User: The target is aspartate kinase, possibly just one domain of it: MKDYHKIKISGTIESRGLVLISVLGVTDRPGIAGEILSYMGENNINIEYITESGNIDNSADITFCISRDDLDRAEKLIREIAEKVKAKDIKIYPGAAIIGVYGPHFREKPAIAGRLCRALGREGINILSISTSISTVSCVIDDENFARAQRAIKKVFLLPE
The starting design is an 81-residue minibinder: DRRVLFRRTIRFNDDTRMVVDLVRDGGRYYVVAELSDRSDPGRIVVVRRITDSIFDSFVRNNPLFDLILSVAEKVYRRLRR

Predicted structure:
């Protein structure tokens, strides 16, 4: 059986045991994600996913992942960040994972994000957040679904040997 | 001193992965890629200083991060020939 109907990728993006944090309704300005990265990093908390979405009212929502092991230590920092950026709300999703695909030629295959989302959707896996770049598509999902998501990716994407 | 601000892990196969870090060290920002495989548990293969403006725009649209991934993958492929 040949896998020529699968889309070639160079690797997968994988991380487990995460918490997804959403800082909602911040005043949108240049560098706000960098401020969050710097503040958390100065306190030795690694961020493994971050995205920013603009709202119609010129506010923004900033969504990021940290290790679950860092959550207790991070709670005060997250509140301090939210106050500093004048966020309207904070939401925490305590059991998250990252699953995604990497390939340097995704420019030639513009439907990669759709193919990933459809593969996860066929398995009944909700996507909590998605971020794309020229060469990556990353999805945040419930950590309980990670193994099922890995298998779904292998049905659609051809992994390196 | 040295602070890892953002980390991404790419799995190339069962035995090989790359960790790409956005790092602050000495008031400057760097992207650092470290390759690990079964025979070599960790080797830095890319270090690139980035400007403050690229750092500030990192989340929205940072093509430098994708470029560093591409360079690190090319280094990996050459080492495995």
């Amino acid at each position: 059986m040949k896998d020529y109907h699968k889309i070639k990728i160079s690797g997968t993006i994988e991380s487990r045991g995460l918490v997804l944090i959403s800082v909602l309704g911040v005043t949108d300005r240049p560098g706000i994600a960098g401020e969050i990265l710097s503040y958390m990093g100065e306190n030795n908390i690694n961020i493994e996913y971050i995205t920013e979405s603009g709202n119609i009212d010129n506010s923004a929502d900033i969504t990021f992942c940290i290790s679950r092991d860092d959550l207790d230590r991070a709670e005060k920092l997250i509140r301090e960040i939210a106050e500093k950026v004048k966020a309207k709300d904070i939401k925490i999703y305590p059991g998250a994972a990252i699953i995604g695909v990497y390939g340097p030629h995704f420019r030639e295959k513009p439907a990669i994000a759709g193919r990933l989302c459809r593969a996860l959707g066929r398995e009944g896996i909700n996507i909590l957040s998605i971020s794309t770049s020229i060469s990556t598509v990353s999805c945040v999902i419930d950590d309980e679904n990670f193994a099922r998501a890995q298998r779904a990716i292998k049905k659609v994407f051809l992994l390196p040997e | 001193d040295r602070r890892v601000l953002f980390r991404r892990t790419i799995r190339f196969n069962d035995d090989t992965r790359m960790v790409v870090d956005l790092v602050r060290d000495g008031g400057r920002y760097y992207v650092v890629a470290e390759l690990s495989d079964r025979s070599d548990p960790g080797r830095i293969v890319v270090v690139r200083r980035i400007t403050d403006s690229i750092f500030d725009s990192f989340v929205r649209n940072n093509p430098l991060f994708d470029l560093i991934l591409s360079v690190a993958e090319k280094v990996y492929r050459r080492l495995r020939r």
Where do they meet?

Reply: The binder's first strand runs along target Ile47 to Ile50 and Thr12 to Glu14. Its first helix faces target Ala33, Gly34 and Leu37, and its second reaches target Tyr102 and the Ser133 to Ser135 loop. Every structure and binding effect here comes from a computer model, not from measurement.

User: What do Phe6→Tyr, Ile10→Gln and Phe55→Met do to the binder?

Reply: They are predicted to diminish binding sharply, leaving no reliable pose. In the starting design, Phe6 lies against target Leu37 and Ile47 to Ile50, Ile10 against Ile13 and Tyr102, and Phe55 against Gly34. Adding polar groups to these largely hydrophobic contacts may be costly, but no single replacement can be blamed.

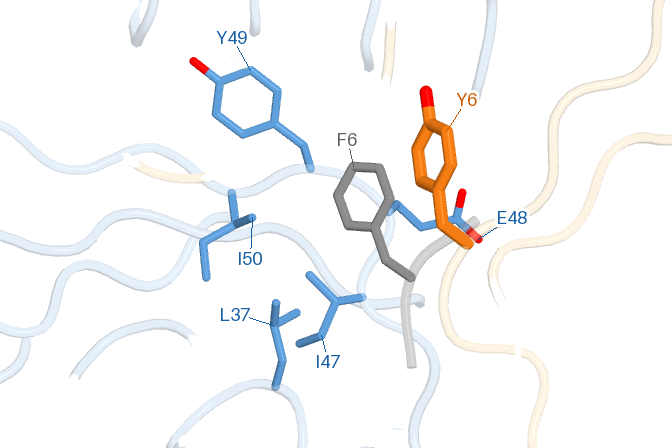
Phe6→Tyr beside target Leu37 and Ile47 to Ile50, with the old side chain gray, the new one orange and target residues blue. Throughout, dashed lines are the polar contacts of just the one model drawn; the discussion ignores those that don't recur across predictions.

User: What about Val4→Ser with Arg77→Phe?

Reply: Computed binding is about unchanged, so the starting design stays. Ser4 hydrogen-bonds to target Asn46, which valine simply rested against. Phe77 loses arginine's faint contact with target Ser10 and Pro160.

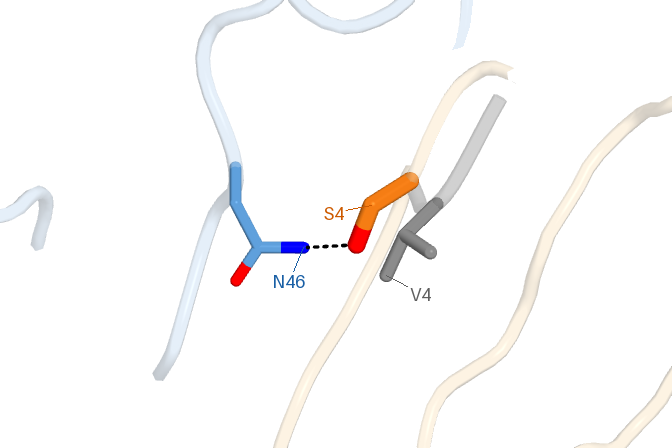
Val4→Ser beside target Asn46.

User: And Leu5→Phe?

Reply: It is predicted to boost binding, making this the best design so far. Leucine met only target Gly41. Phenylalanine covers Leu37, Ser38, Gly41 and Glu42, and its backbone hydrogen-bonds to that of Ile47. Glycine has no side chain, so it probably leaves a hollow in the target helix that the broad ring fills better.

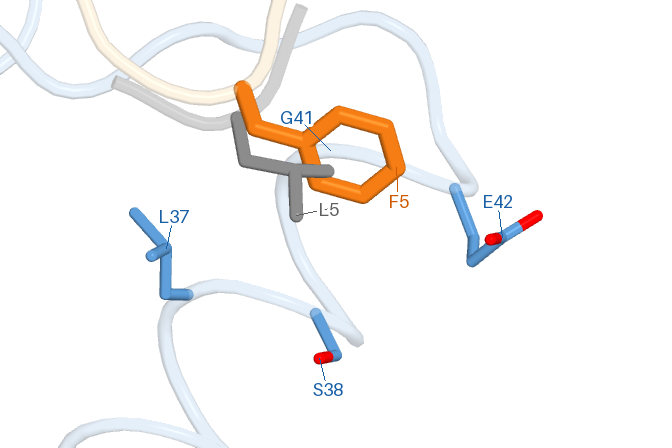
Leu5→Phe beside target Leu37, Ser38, Gly41 and Glu42.

User: How do Arg8→Thr, Asp66→Leu and Glu73→Phe fare?

Reply: They are expected to reduce affinity greatly, with no dependable pose, and are dropped. Asp66 hydrogen-bonds to target Ser133 and Ser135, and Glu73 to Ser10 and Tyr102, while Arg8 only grazes the target. Hydrocarbon side chains cannot make those bonds, which may explain the combined loss.

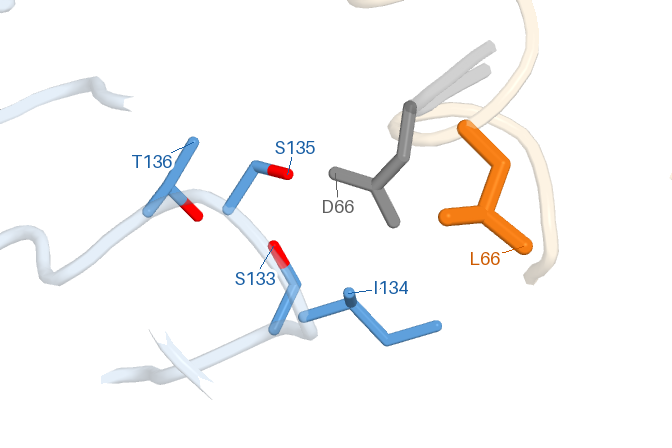
Asp66→Leu beside target Ser133 to Thr136.

User: What does Arg24→Lys do?

Reply: It is predicted to be harmless, but brings no clear gain and is not kept. Either positive side chain forms a salt bridge from the binder's second strand to target Glu42. Binder Arg3 also pairs with Glu42 in this variant.

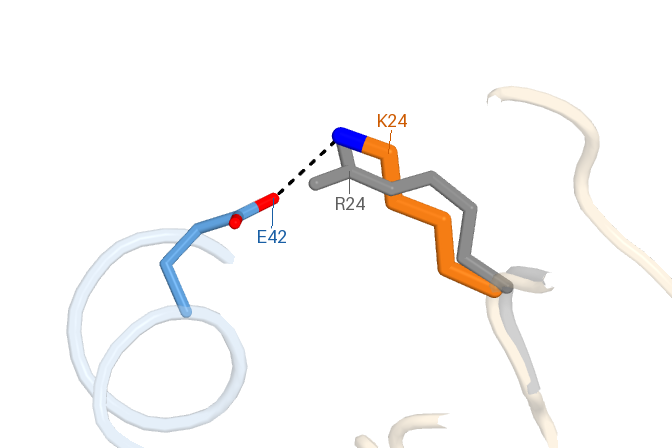
Arg24→Lys beside target Glu42.

User: And Arg3→Asn, Arg7→Lys and Asp14→Glu together?

Reply: This variant is predicted to bind more weakly and is set aside. Position 3 trades contact with target Glu42 for hydrogen bonds to Asn44 and the Gly41 backbone. Lys7 keeps the backbone bond to target Ile47 and touches Glu48, while Glu14 loses a marginal contact with target Lys154. Removing a positive charge near Glu42 may hurt, though the cause is not isolated.

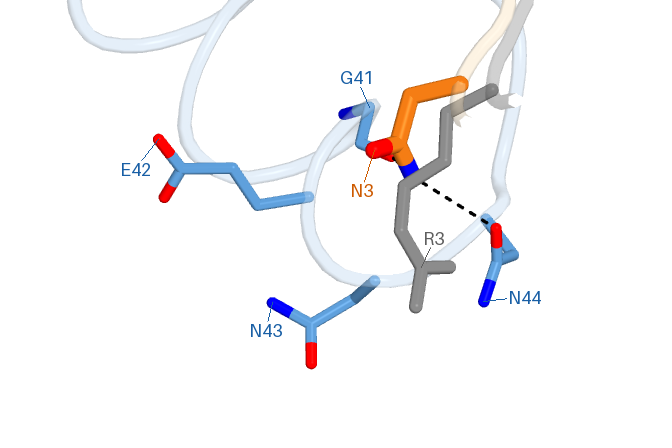
Arg3→Asn beside target Gly41 to Asn44.

User: What happens with Arg24→Gln and Glu73→Gln?

Reply: Computed binding goes down, so neither is kept. Gln73 preserves the hydrogen bonds to target Ser10 and Tyr102, but neutral Gln24 loses the salt bridge to Glu42. That bridge is a plausible cause, although binder Phe5, Phe6 and Ile10 also lose some packing.

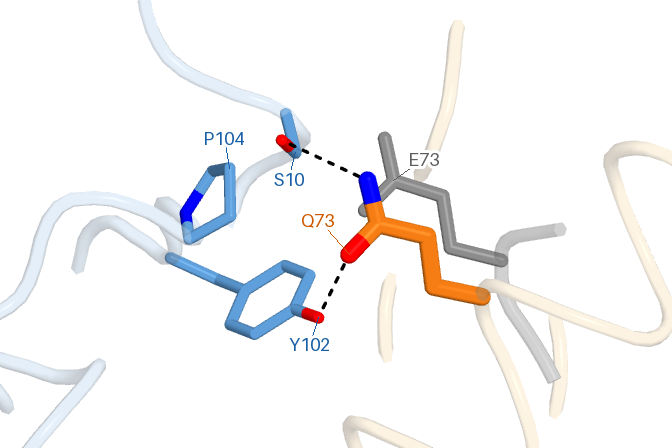
Glu73→Gln beside target Ser10, Tyr102 and Pro104.

User: How about Phe6→Val, Arg11→Gln and Leu69→Trp?

Reply: They are predicted to be very harmful, yield no trustworthy pose, and are discarded. Valine is much smaller than the ring lying against target Leu37 and Ile47 to Ile50. Glutamine cannot keep Arg11's salt bridge to target Glu14, and tryptophan may crowd target Tyr102, where Leu69 rests. Any of these could contribute.

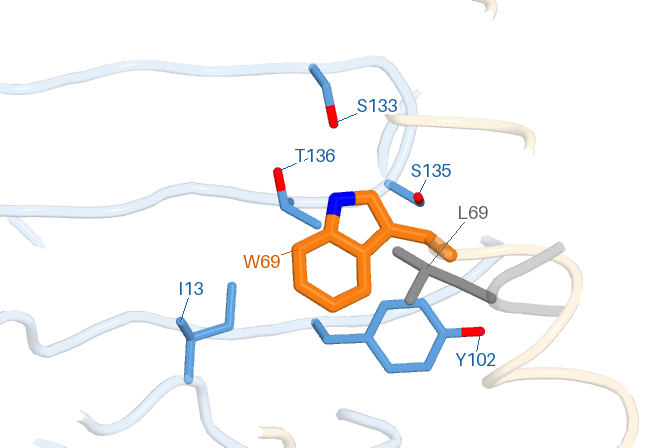
Leu69→Trp beside target Ile13, Tyr102, Ser133, Ser135 and Thr136.

User: What do Arg3→Lys, Asn62→Gln and Ser70→Asp give?

Reply: They are expected to enhance affinity, and all join the best design so far. Lys3 still touches target Glu42 and adds hydrogen bonds to its backbone and to Asn44. Gln62 reaches the target Ile50 backbone, where asparagine had no lasting contact. Ser70 only brushed target Tyr102 and Pro104, whereas Asp70 rests on Pro104 and hydrogen-bonds to Tyr102 and Ser135.

Binder Glu73 loses its bonds to target Ser10 and Tyr102, and Asp66 loses one to Ser135, so Asp70 seems partly to take over their role. The credit cannot be divided among the replacements.

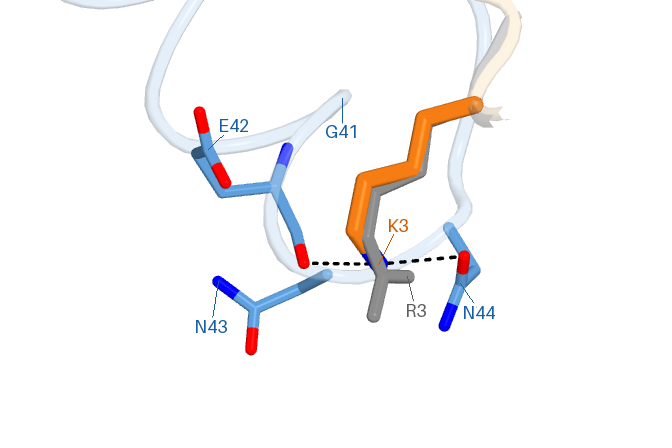
Arg3→Lys beside target Gly41 to Asn44.

User: And Arg24→Lys combined with Pro63→Asp?

Reply: The pair is predicted to be helpful, and both are carried forward. Lys24 keeps the salt bridge to target Glu42, and Asp63 touches target Ile134 as proline did. Lys24 alone made little difference in an earlier design, which hints at Asp63, but the contacts do not explain the gain.

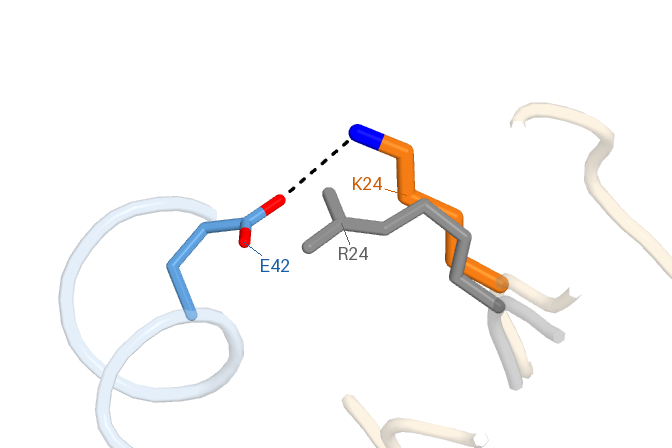
Arg24→Lys beside target Glu42.

User: What about Val59→Ala?

Reply: Computed binding holds roughly steady, and valine stays. Alanine gives up target Ala33, keeps Ile50, and gains Thr51 and a backbone hydrogen bond with Glu52. Binder Thr9 and Arg11 lose some contact with target Glu14, so gains and losses may cancel.

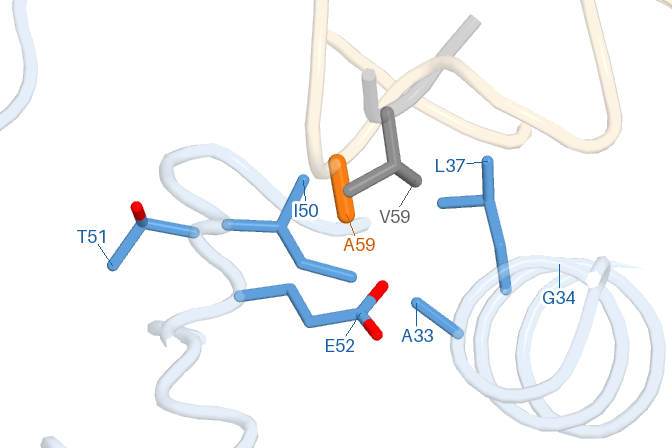
Val59→Ala beside target Ala33, Gly34, Leu37 and Ile50 to Glu52.

User: How do Phe5→Leu and Asp63→Gly fare?

Reply: They are predicted to diminish binding and are not adopted. Leu5 retains only target Leu37, losing Ser38, Gly41, Glu42 and the backbone bond to Ile47. This fits the earlier preference for phenylalanine. Gly63 may also contribute, since it nearly loses target Ile134 and could loosen the binder's second helix.

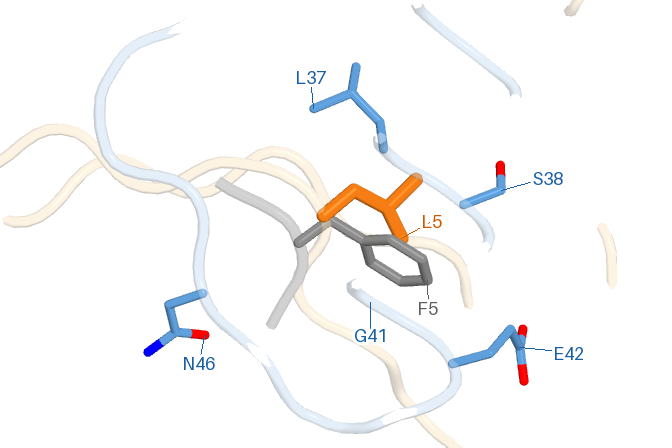
Phe5→Leu beside target Leu37, Ser38, Gly41, Glu42 and Asn46.

User: And Val20→Ala?

Reply: It is predicted to be harmless without helping, so valine remains. Neither side chain at this second-strand position makes lasting contact with the target.

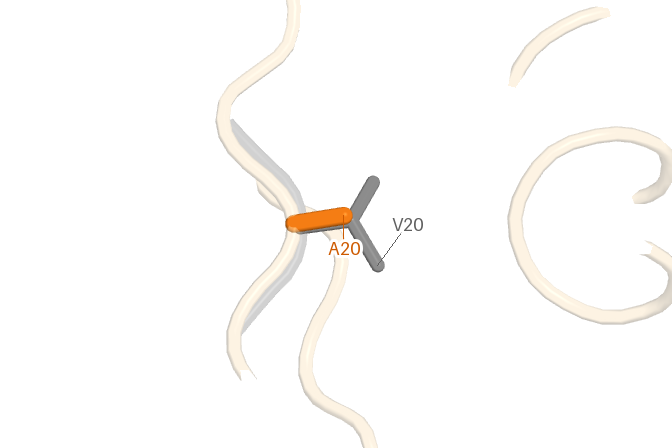
Val20→Ala, with no target residue close enough to show.

User: What happens with Ile10→Asp and Asp70→Leu?

Reply: Computed binding goes down steeply, no credible pose emerges, and both are dropped. Aspartate puts a charge where Ile10 nestles against target Gly11, Ile13 and Tyr102. Leucine removes Asp70's hydrogen bonds to target Tyr102 and Ser135. Each looks chemically mismatched, though their effects cannot be separated.

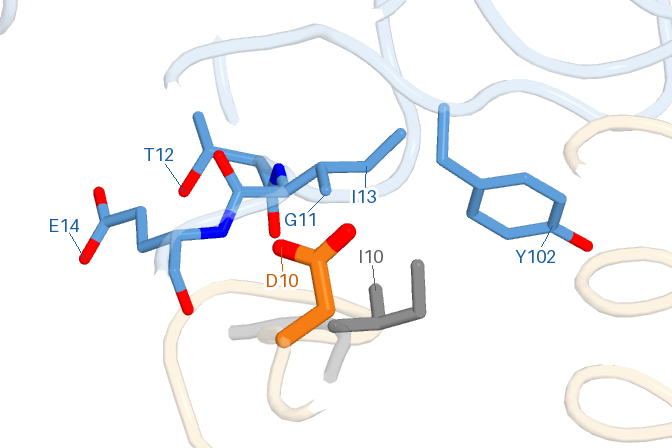
Ile10→Asp beside target Gly11 to Glu14 and Tyr102, with the variant laid onto the earlier design's pose.

User: What does Asp1→Gly do?

Reply: It is expected to leave affinity about the same and is not kept. The binder's first residue has no stable target contact in either form.

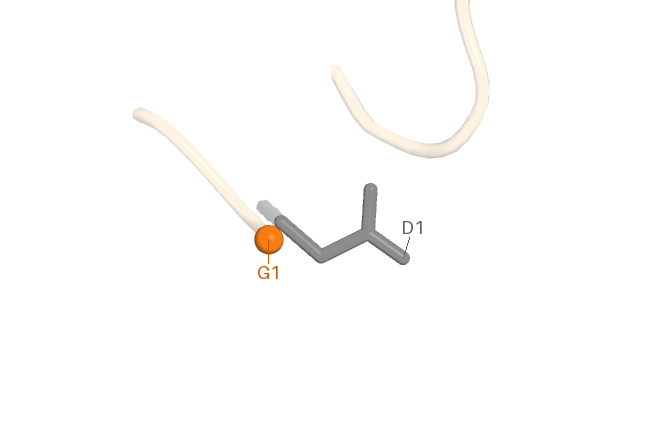
Asp1→Gly, with no target residue near enough to show.

User: And Leu69→Ile?

Reply: Computed binding hardly moves, so leucine stays. Both lie against target Tyr102, suggesting that either similarly sized hydrophobic side chain serves.

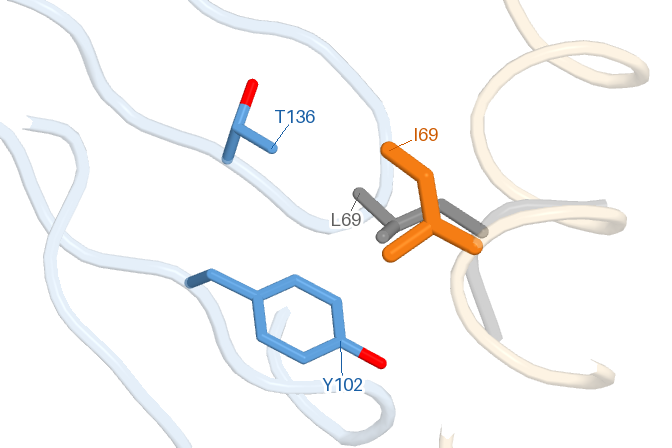
Leu69→Ile beside target Tyr102 and Thr136.

User: Which design is best overall?

Reply: The one carrying Arg3→Lys, Leu5→Phe, Arg24→Lys, Asn62→Gln, Pro63→Asp and Ser70→Asp. It is predicted to bind far more tightly than the starting design, with a confidently modelled interface.

Its sequence is: DRKVFFRRTIRFNDDTRMVVDLVKDGGRYYVVAELSDRSDPGRIVVVRRITDSIFDSFVRNQDLFDLILDVAEKVYRRLRR

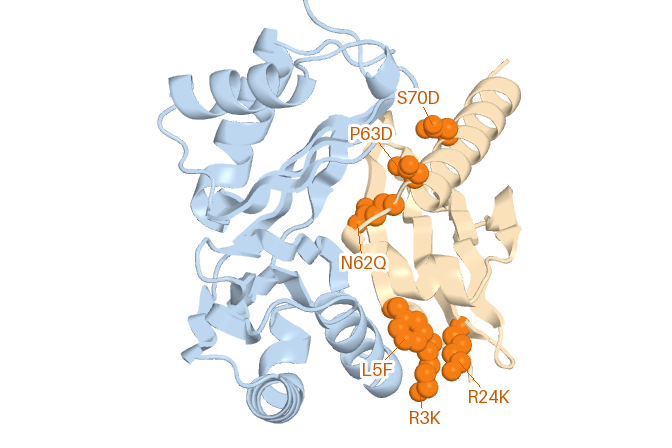
The final complex, with the target pale blue, the binder pale orange and side chains that differ from the start as orange spheres.

User: So what does this target want from a binder?

Reply: The predictions favor a first strand that pairs its backbone with target Ile47, Thr12 and Glu14 and presents hydrophobic side chains. Phe5, over target Gly41, has the most direct support. Phe6 near target Leu37 and Ile10 near Ile13 also appear central, though they change only alongside other positions.

Around that core, the predictions favor positive side chains at binder positions 3 and 24 near target Glu42, and at 11 near Glu14. The best design's second helix offers Asp66 and Asp70 to target Ser133, Ser135 and Tyr102, Asp63 beside Ile134, and a medium hydrophobic residue at 69. Binder Arg60 pairs with target Asp28 and Glu52 but is never varied, while positions 1, 4, 20, 59 and 77 tolerate the replacements tried.

Judging mostly from combined replacements, avoid shrinking Phe5 or Phe6, making position 10 polar, removing the positive charges, or putting hydrophobic side chains at 66 and 70.